Designing a minibinder against a Micrococcales plasmid replication-relaxation protein

The target is a Micrococcales protein involved in plasmid replication-relaxation, or possibly one domain of it: MMVQLTSRDEAMLEWLGVVRMADVDAIRWALAGLAGETSGSPVSRRKAQQWVARLAGVGLVDRARPNFQDGQVVWATHQAIGRGAPNLYRQTARHEVAVAAASARYLARGYEWFRDRRPGSTQEHQVDGVAIKGDRIELVEVELTPKTLHRYKAIHTNHATRMTTTGVTRVVYLCTPDAARVVAREADRFIFRTERPRLLTLPVLDVRGKWVGDDAPLWDDTAPSASEGGSSGMTVPTPLFEEAGR

The starting design is a minibinder of 73 residues: MAILTFSTIVEFLERLLRRFERYAEYQGYDLDDEPFDRFFARFMRRVSAHVTPEQRAELERIVDTFRRRVRRR

The site centres on a target helix bearing Glu10, Ala11, Leu13 and Glu14. Around it lie the target's N-terminal segment (Met1 to Thr6), a helix end and loop (His78 to Arg83), and a strand and loop (Glu112 to Arg117). The binder meets these with two helices and a short N-terminal strand.

Every structure and outcome here is a prediction, with no binding measurement behind it. Each step alters the template, meaning the best design so far, and is compared with it.

Step 1. L4M and R45Y replace binder Leu4, which rests on target Gln4, and Arg45, which has no lasting contact. The variant ranks higher and becomes the template. Binder Met4 makes a backbone hydrogen bond to target Gln4 and lies against Thr6 and Ser7, while binder Tyr45 reaches target Met2. Farther away, binder Tyr26 gains a hydrogen bond to target Asp116 as other bonds rearrange. Fuller coverage of the target's N-terminus may explain the gain, though neither substitution can be credited alone.

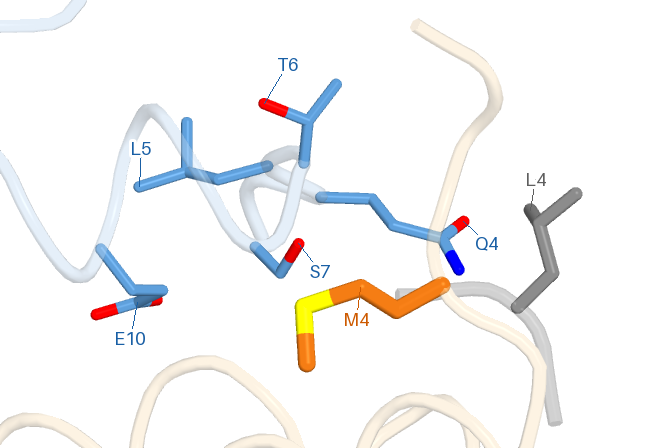
L4M beside target Gln4, Thr6 and Ser7, with the old side chain gray, the new one orange and target residues blue. The close-ups each come from a single predicted structure, whose polar contacts are dashed; the text follows the consensus of the predictions, so the two can differ.

Step 2. Y29E alters a binder loop residue with no stable target contact, and H50F replaces a histidine touching target Gln4. The ranking is essentially unchanged, so the template stays. Binder Phe50 spreads over target Met2, Val3 and Gln4, while binder Glu29 finds no partner. The wider contact brings no evident benefit.

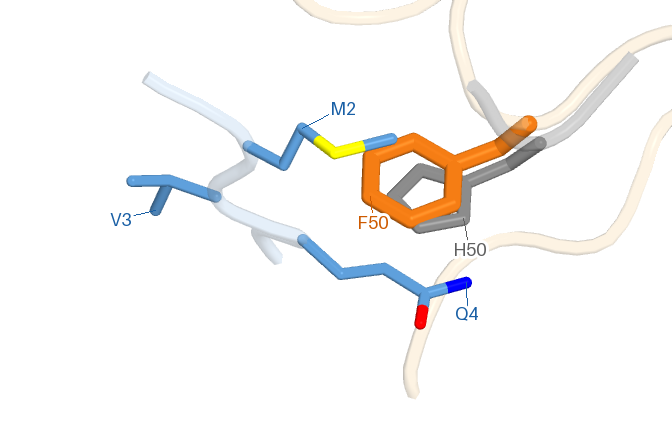
H50F with target Met2, Val3 and Gln4.

Step 3. F12I is paired with R46E. Binder Phe12 lies on target Glu10 and Ala11; binder Arg46 forms a salt bridge with that glutamate and a hydrogen bond to the backbone of target Ala80. This variant ranks far lower and is discarded. It cannot be placed reliably on the target. Repulsion between the new carboxylate and target Glu10 is plausible, but losing the aromatic ring may matter too.

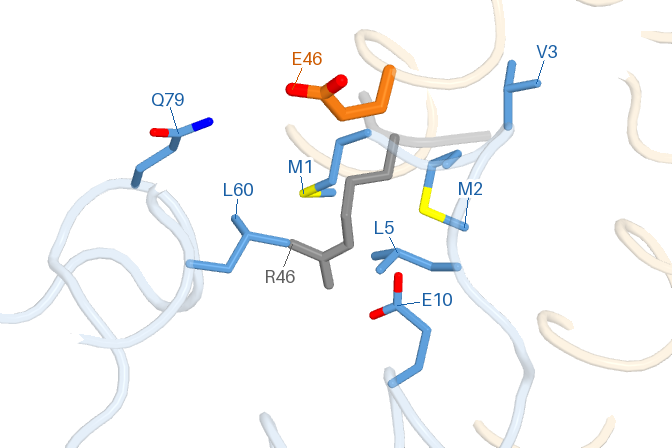
R46E with target Leu5, Glu10, Leu60 and Gln79.

Step 4. F12H alone changes the binder ring covering target Glu10 and Ala11. The design ranks far lower, and no dependable binding arrangement emerges. Histidine is also flat and aromatic, but smaller and more polar, which suggests that this part of the target helix needs a broad nonpolar face against it.

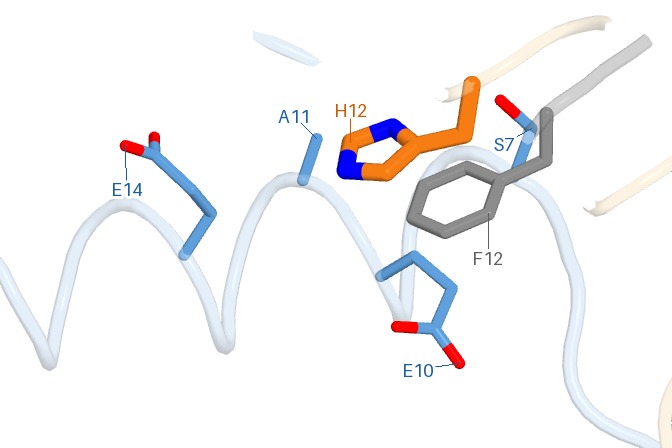
F12H with target Ser7, Glu10, Ala11 and Glu14.

Step 5. R19H and R46I replace two binder arginines. Arg19 pairs with target Glu14, hydrogen-bonds to the backbone of target Trp113 and touches its neighbours Glu112 and Phe114; Arg46 links target Glu10 and Ala80. The result ranks far lower, with no convincing placement. Neither replacement offers arginine's reach or dependable positive charge, so lost salt bridges are a likely cause, in unknown shares.

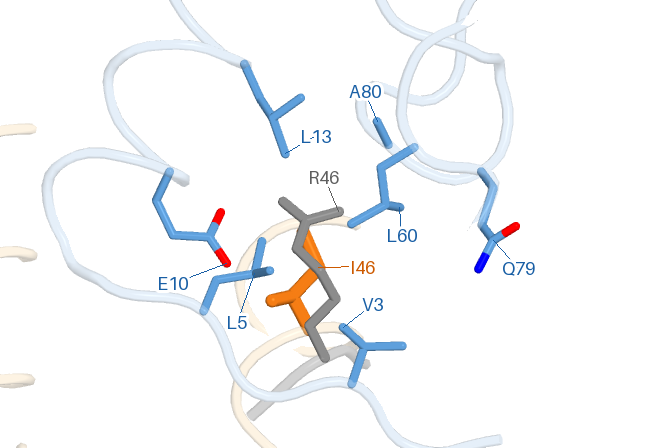
R46I laid onto the template's pose, with target Glu10, Leu13, Gln79 and Ala80.

Step 6. M4I accompanies F39L. Binder Met4 contacts target Gln4, Thr6 and Ser7, and binder Phe39 sits against target Leu13, Glu14 and Ile81. The pair ranks far below the template. The binder shifts, bringing its Ile4 onto target Leu5 and Glu10, while its Leu39 only grazes target Glu14. Backbone bonds form between the two N-termini, but binder Tyr26 loses target Asp116 and binder Arg38 loses target Gly82. Leucine may be too small for the patch that phenylalanine fills, although M4I could also contribute.

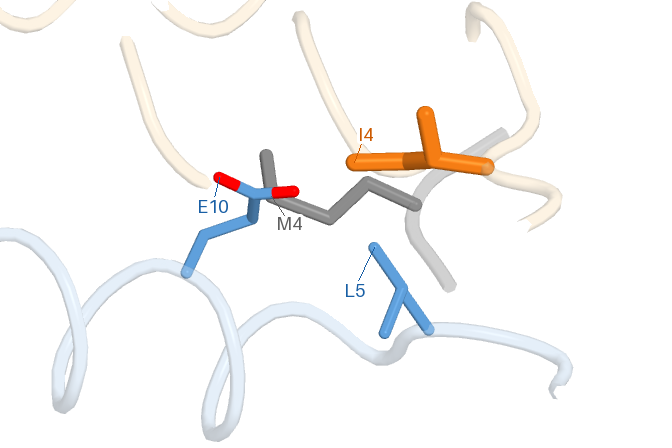
M4I with target Leu5 and Glu10, the old binder laid onto the new pose.

Step 7. Y26T replaces a binder tyrosine that hydrogen-bonds to target Asp116 and Arg162 and leans on Val130. With this single substitution the design ranks far lower, and its position on the target becomes uncertain. Threonine keeps a hydroxyl but probably cannot span the gap that the ring crosses. Its β-branched side chain is also a poor fit for a helix.

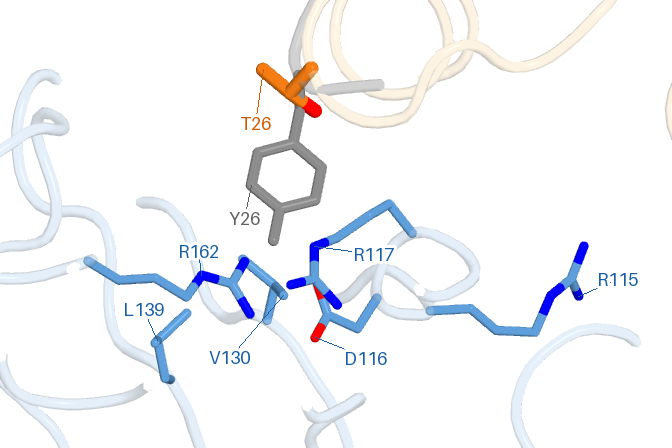
Y26T laid onto the template's pose, with target Asp116, Val130 and Arg162.

Step 8. R46N removes the binder arginine paired with target Glu10, while A49R puts one where alanine touches target Met2. The variant ranks far lower. In a shifted pose, binder Asn46 merely brushes target Glu10 and nearby residues, and binder Arg49 scarcely reaches target Gln79. Binder Arg38 leaves target Gly82 and approaches the like-charged target Arg83. An arginine three positions along apparently cannot stand in for the original.

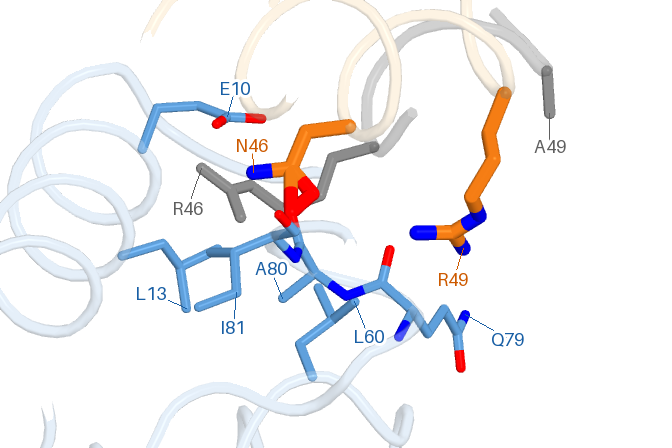
R46N and A49R with target Glu10, Gln79 and Ala80, the old binder laid onto the new pose.

Step 9. H50F now appears alone, replacing the binder histidine beside target Gln4. It ranks about level with the template and is not kept. Binder Phe50 touches target Val3 as well as Gln4, so in this arrangement either ring seems acceptable.

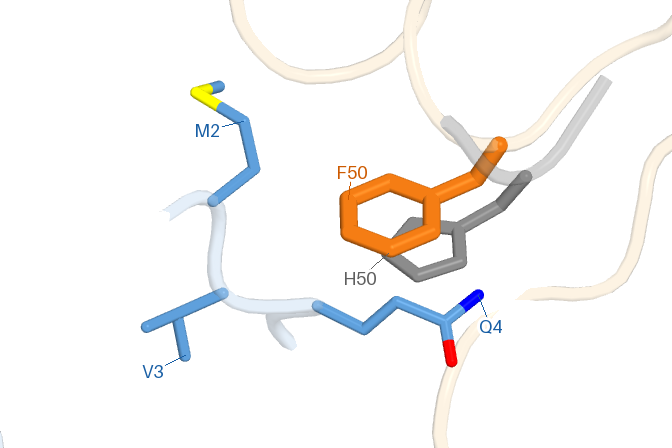
H50F beside target Met2, Val3 and Gln4.

Step 10. I3V trims one carbon from binder Ile3, a strand residue resting on target Gln4. The ranking hardly moves, and isoleucine stays. Valine maintains the same contact, suggesting that the extra carbon contributes little.

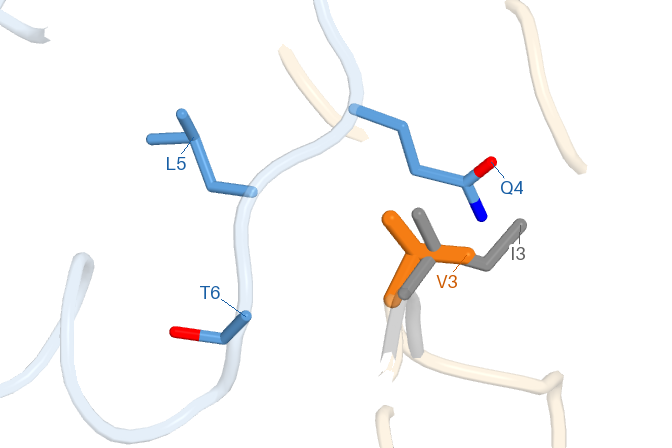
I3V with target Gln4, Leu5 and Thr6.

Step 11. F20Y and R38N alter both binder helices. Phe20 only skims target Glu14, whereas Arg38 lies against target Gly82 and hydrogen-bonds to its backbone. Together they rank far lower. Neither new residue holds a contact, and the binder moves, its Met4 letting go of target Gln4, Thr6 and Ser7. Asparagine may be too short to reach the loop, or the added hydroxyl may disturb the binder's own packing.

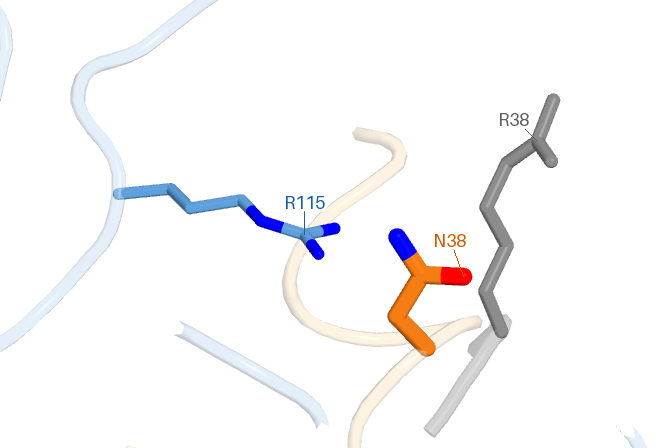
R38N with target Arg115, the old binder laid onto the new pose.

Step 12. M1Y and Q27E replace binder Met1, which touches target Thr6, and binder Gln27, which touches target Arg117. The design ranks far lower and has no reliable pose. The contacts do not explain this, since glutamate beside an arginine would ordinarily seem favorable.

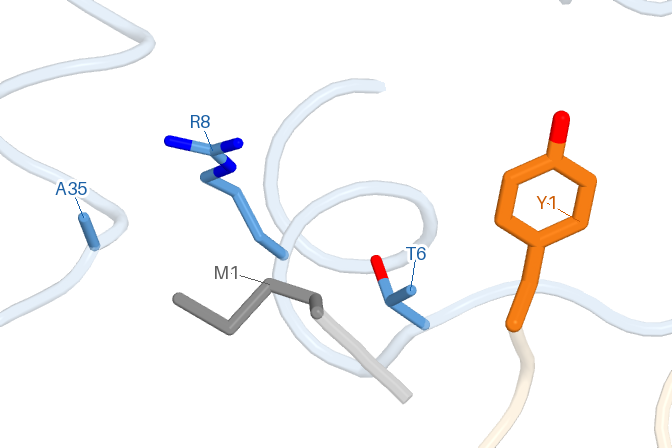
M1Y laid onto the template's pose, with target Thr6, Arg8 and Ala35.

Step 13. M1H changes the binder residue on target Thr6, and R19M replaces the arginine linking target Glu14 and Trp113. This combination ranks far lower, leaving the complex poorly defined. Methionine retains much of arginine's length but lacks its charge and side-chain hydrogen-bond donors. That reading agrees with step 5, though again a second substitution clouds it.

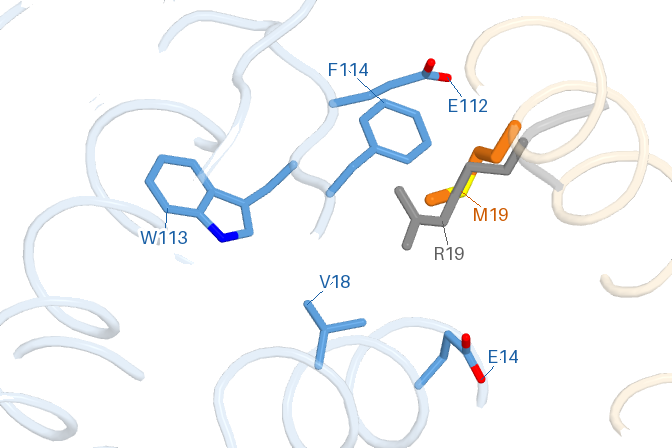
R19M with target Glu14, Glu112, Trp113 and Phe114.

Step 14. I3T puts a small polar residue in place of the binder isoleucine on target Gln4. The variant ranks higher and is adopted as the template. Binder Thr3 lies against target Met2 and forms backbone-to-backbone hydrogen bonds with target Val3 and Leu5. Binder Met1 pairs likewise with target Met1 and Val3, and binder Ala2 meets target Leu5, while binder Met4 gives up its earlier contacts. The two N-termini now pair as strands. Since the similarly shaped valine makes no difference, threonine's polarity may be what favors this arrangement.

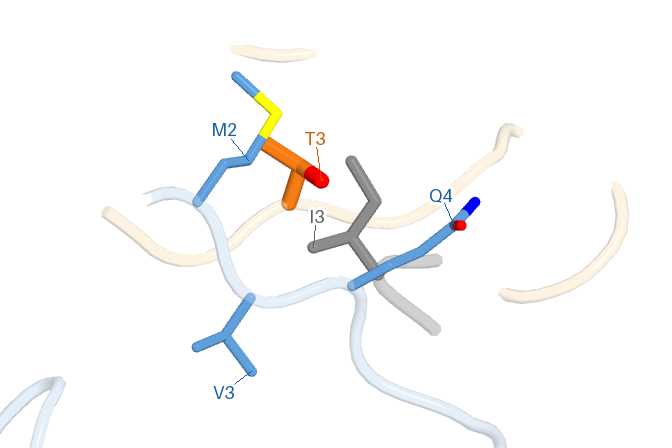
I3T with target Met2, Val3 and Gln4, the old binder laid onto the new pose.

Step 15. E11T and R46Y replace binder Glu11, which touches target Ser7, and binder Arg46, which now engages target Glu10 and the backbones of Gln79 and Ala80. The variant ranks far lower, without a trustworthy pose. Tyrosine can donate a hydrogen bond but cannot restore the salt bridge, a likely cost whatever E11T contributes.

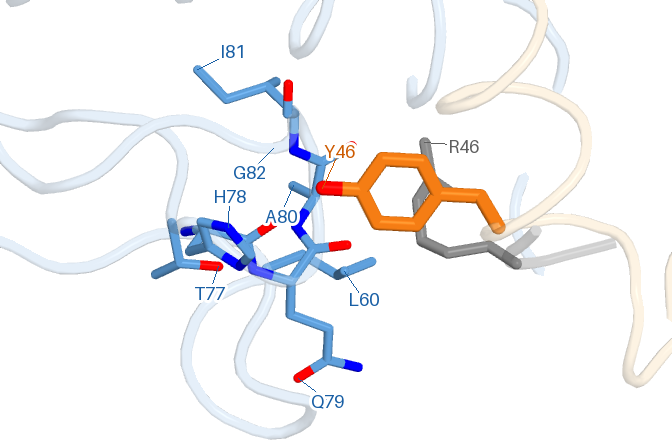
R46Y laid onto the template's pose, with target Gln79, Ala80 and Ile81.

Step 16. H50F is applied to the current template, where binder His50 has no persistent target contact. Here it ranks lower and is dropped. Binder Phe50 covers target Met2, Val3 and Gln4, but the pose shifts: binder Met1 loses its backbone pairing and binder Met4 returns to target Gln4 and Thr6. The ring probably competes with the binder's strand for the same segment, which would explain why it is harmless before that pairing exists.

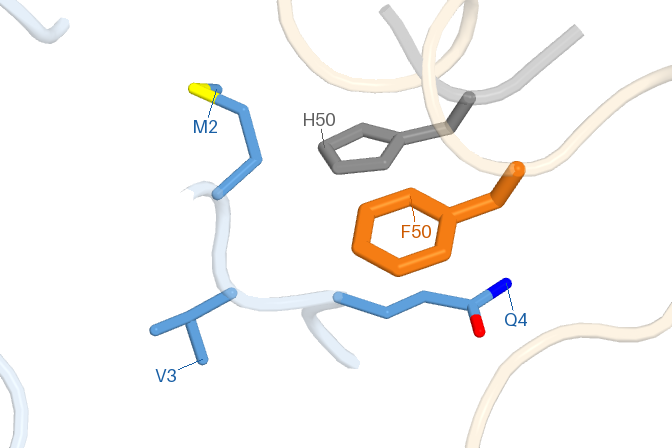
H50F alongside target Met2, Val3 and Gln4.

Step 17. R15Y replaces a binder arginine that hydrogen-bonds to the backbone of target Leu34. The result ranks far lower, and the template stands. Binder Tyr15 settles instead on target Glu10 and Ala11. As the binder shifts, its Asp33 loses a salt bridge to target Arg115, and its Met1 and Arg38 lose hydrogen bonds. Besides giving up the arginine's bond, the tyrosine may intrude on the surface used by binder Phe12.

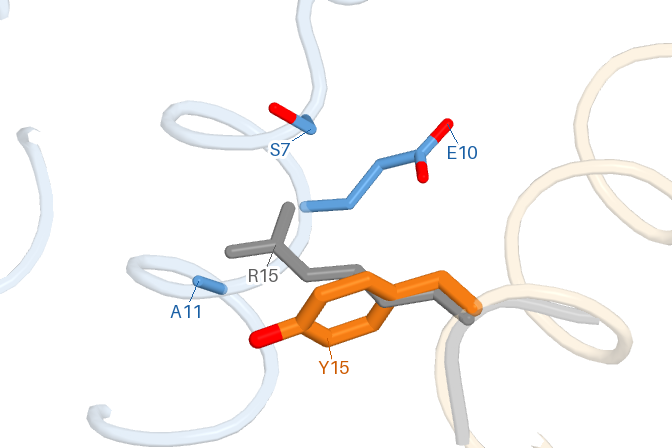
R15Y with target Ser7, Glu10 and Ala11, the old binder laid onto the new pose.

The best design is that of step 14, carrying I3T, L4M and R45Y. It ranks higher than the start, and its interface is predicted with confidence: MATMTFSTIVEFLERLLRRFERYAEYQGYDLDDEPFDRFFARFMYRVSAHVTPEQRAELERIVDTFRRRVRRR

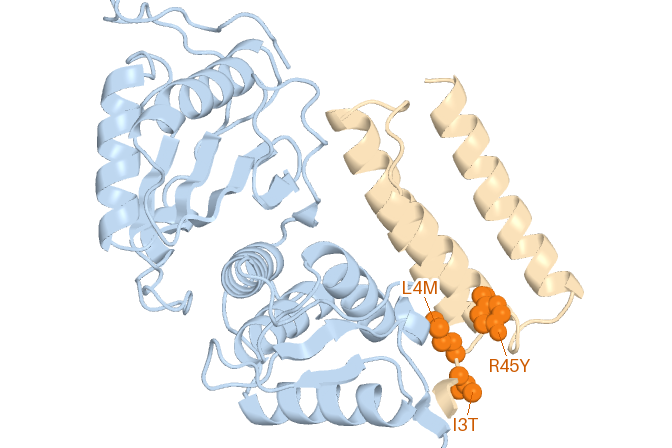
The final complex, with the target pale blue, the binder pale orange and the substituted side chains as orange spheres.

Against this target, the predictions favor long, positive side chains that reach acidic groups and exposed backbone. Binder Arg19 serves target Glu14, Glu112 and Trp113; Arg46 serves target Glu10, Gln79 and Ala80; Arg15 and Arg38 reach target Leu34 and Gly82, respectively. Every variant lacking one of these arginines ranks far lower, although only Arg15 is tested alone.

They also favor large aromatic residues on the binder: Phe12 over target Glu10 and Ala11, Tyr26 against target Ile132 and Ile137 in the final pose, and, less certainly, Phe39 on target Leu13 and Ile81. At the edge, they prefer threonine at binder position 3, with the strand paired to the target's N-terminus. Binder Met4 and Tyr45 are supported only as a pair.

The changes to avoid, on these predictions, are shortening or neutralizing the arginines, replacing the aromatic residues with smaller or more polar ones, and placing phenylalanine at binder position 50 once the strands are paired.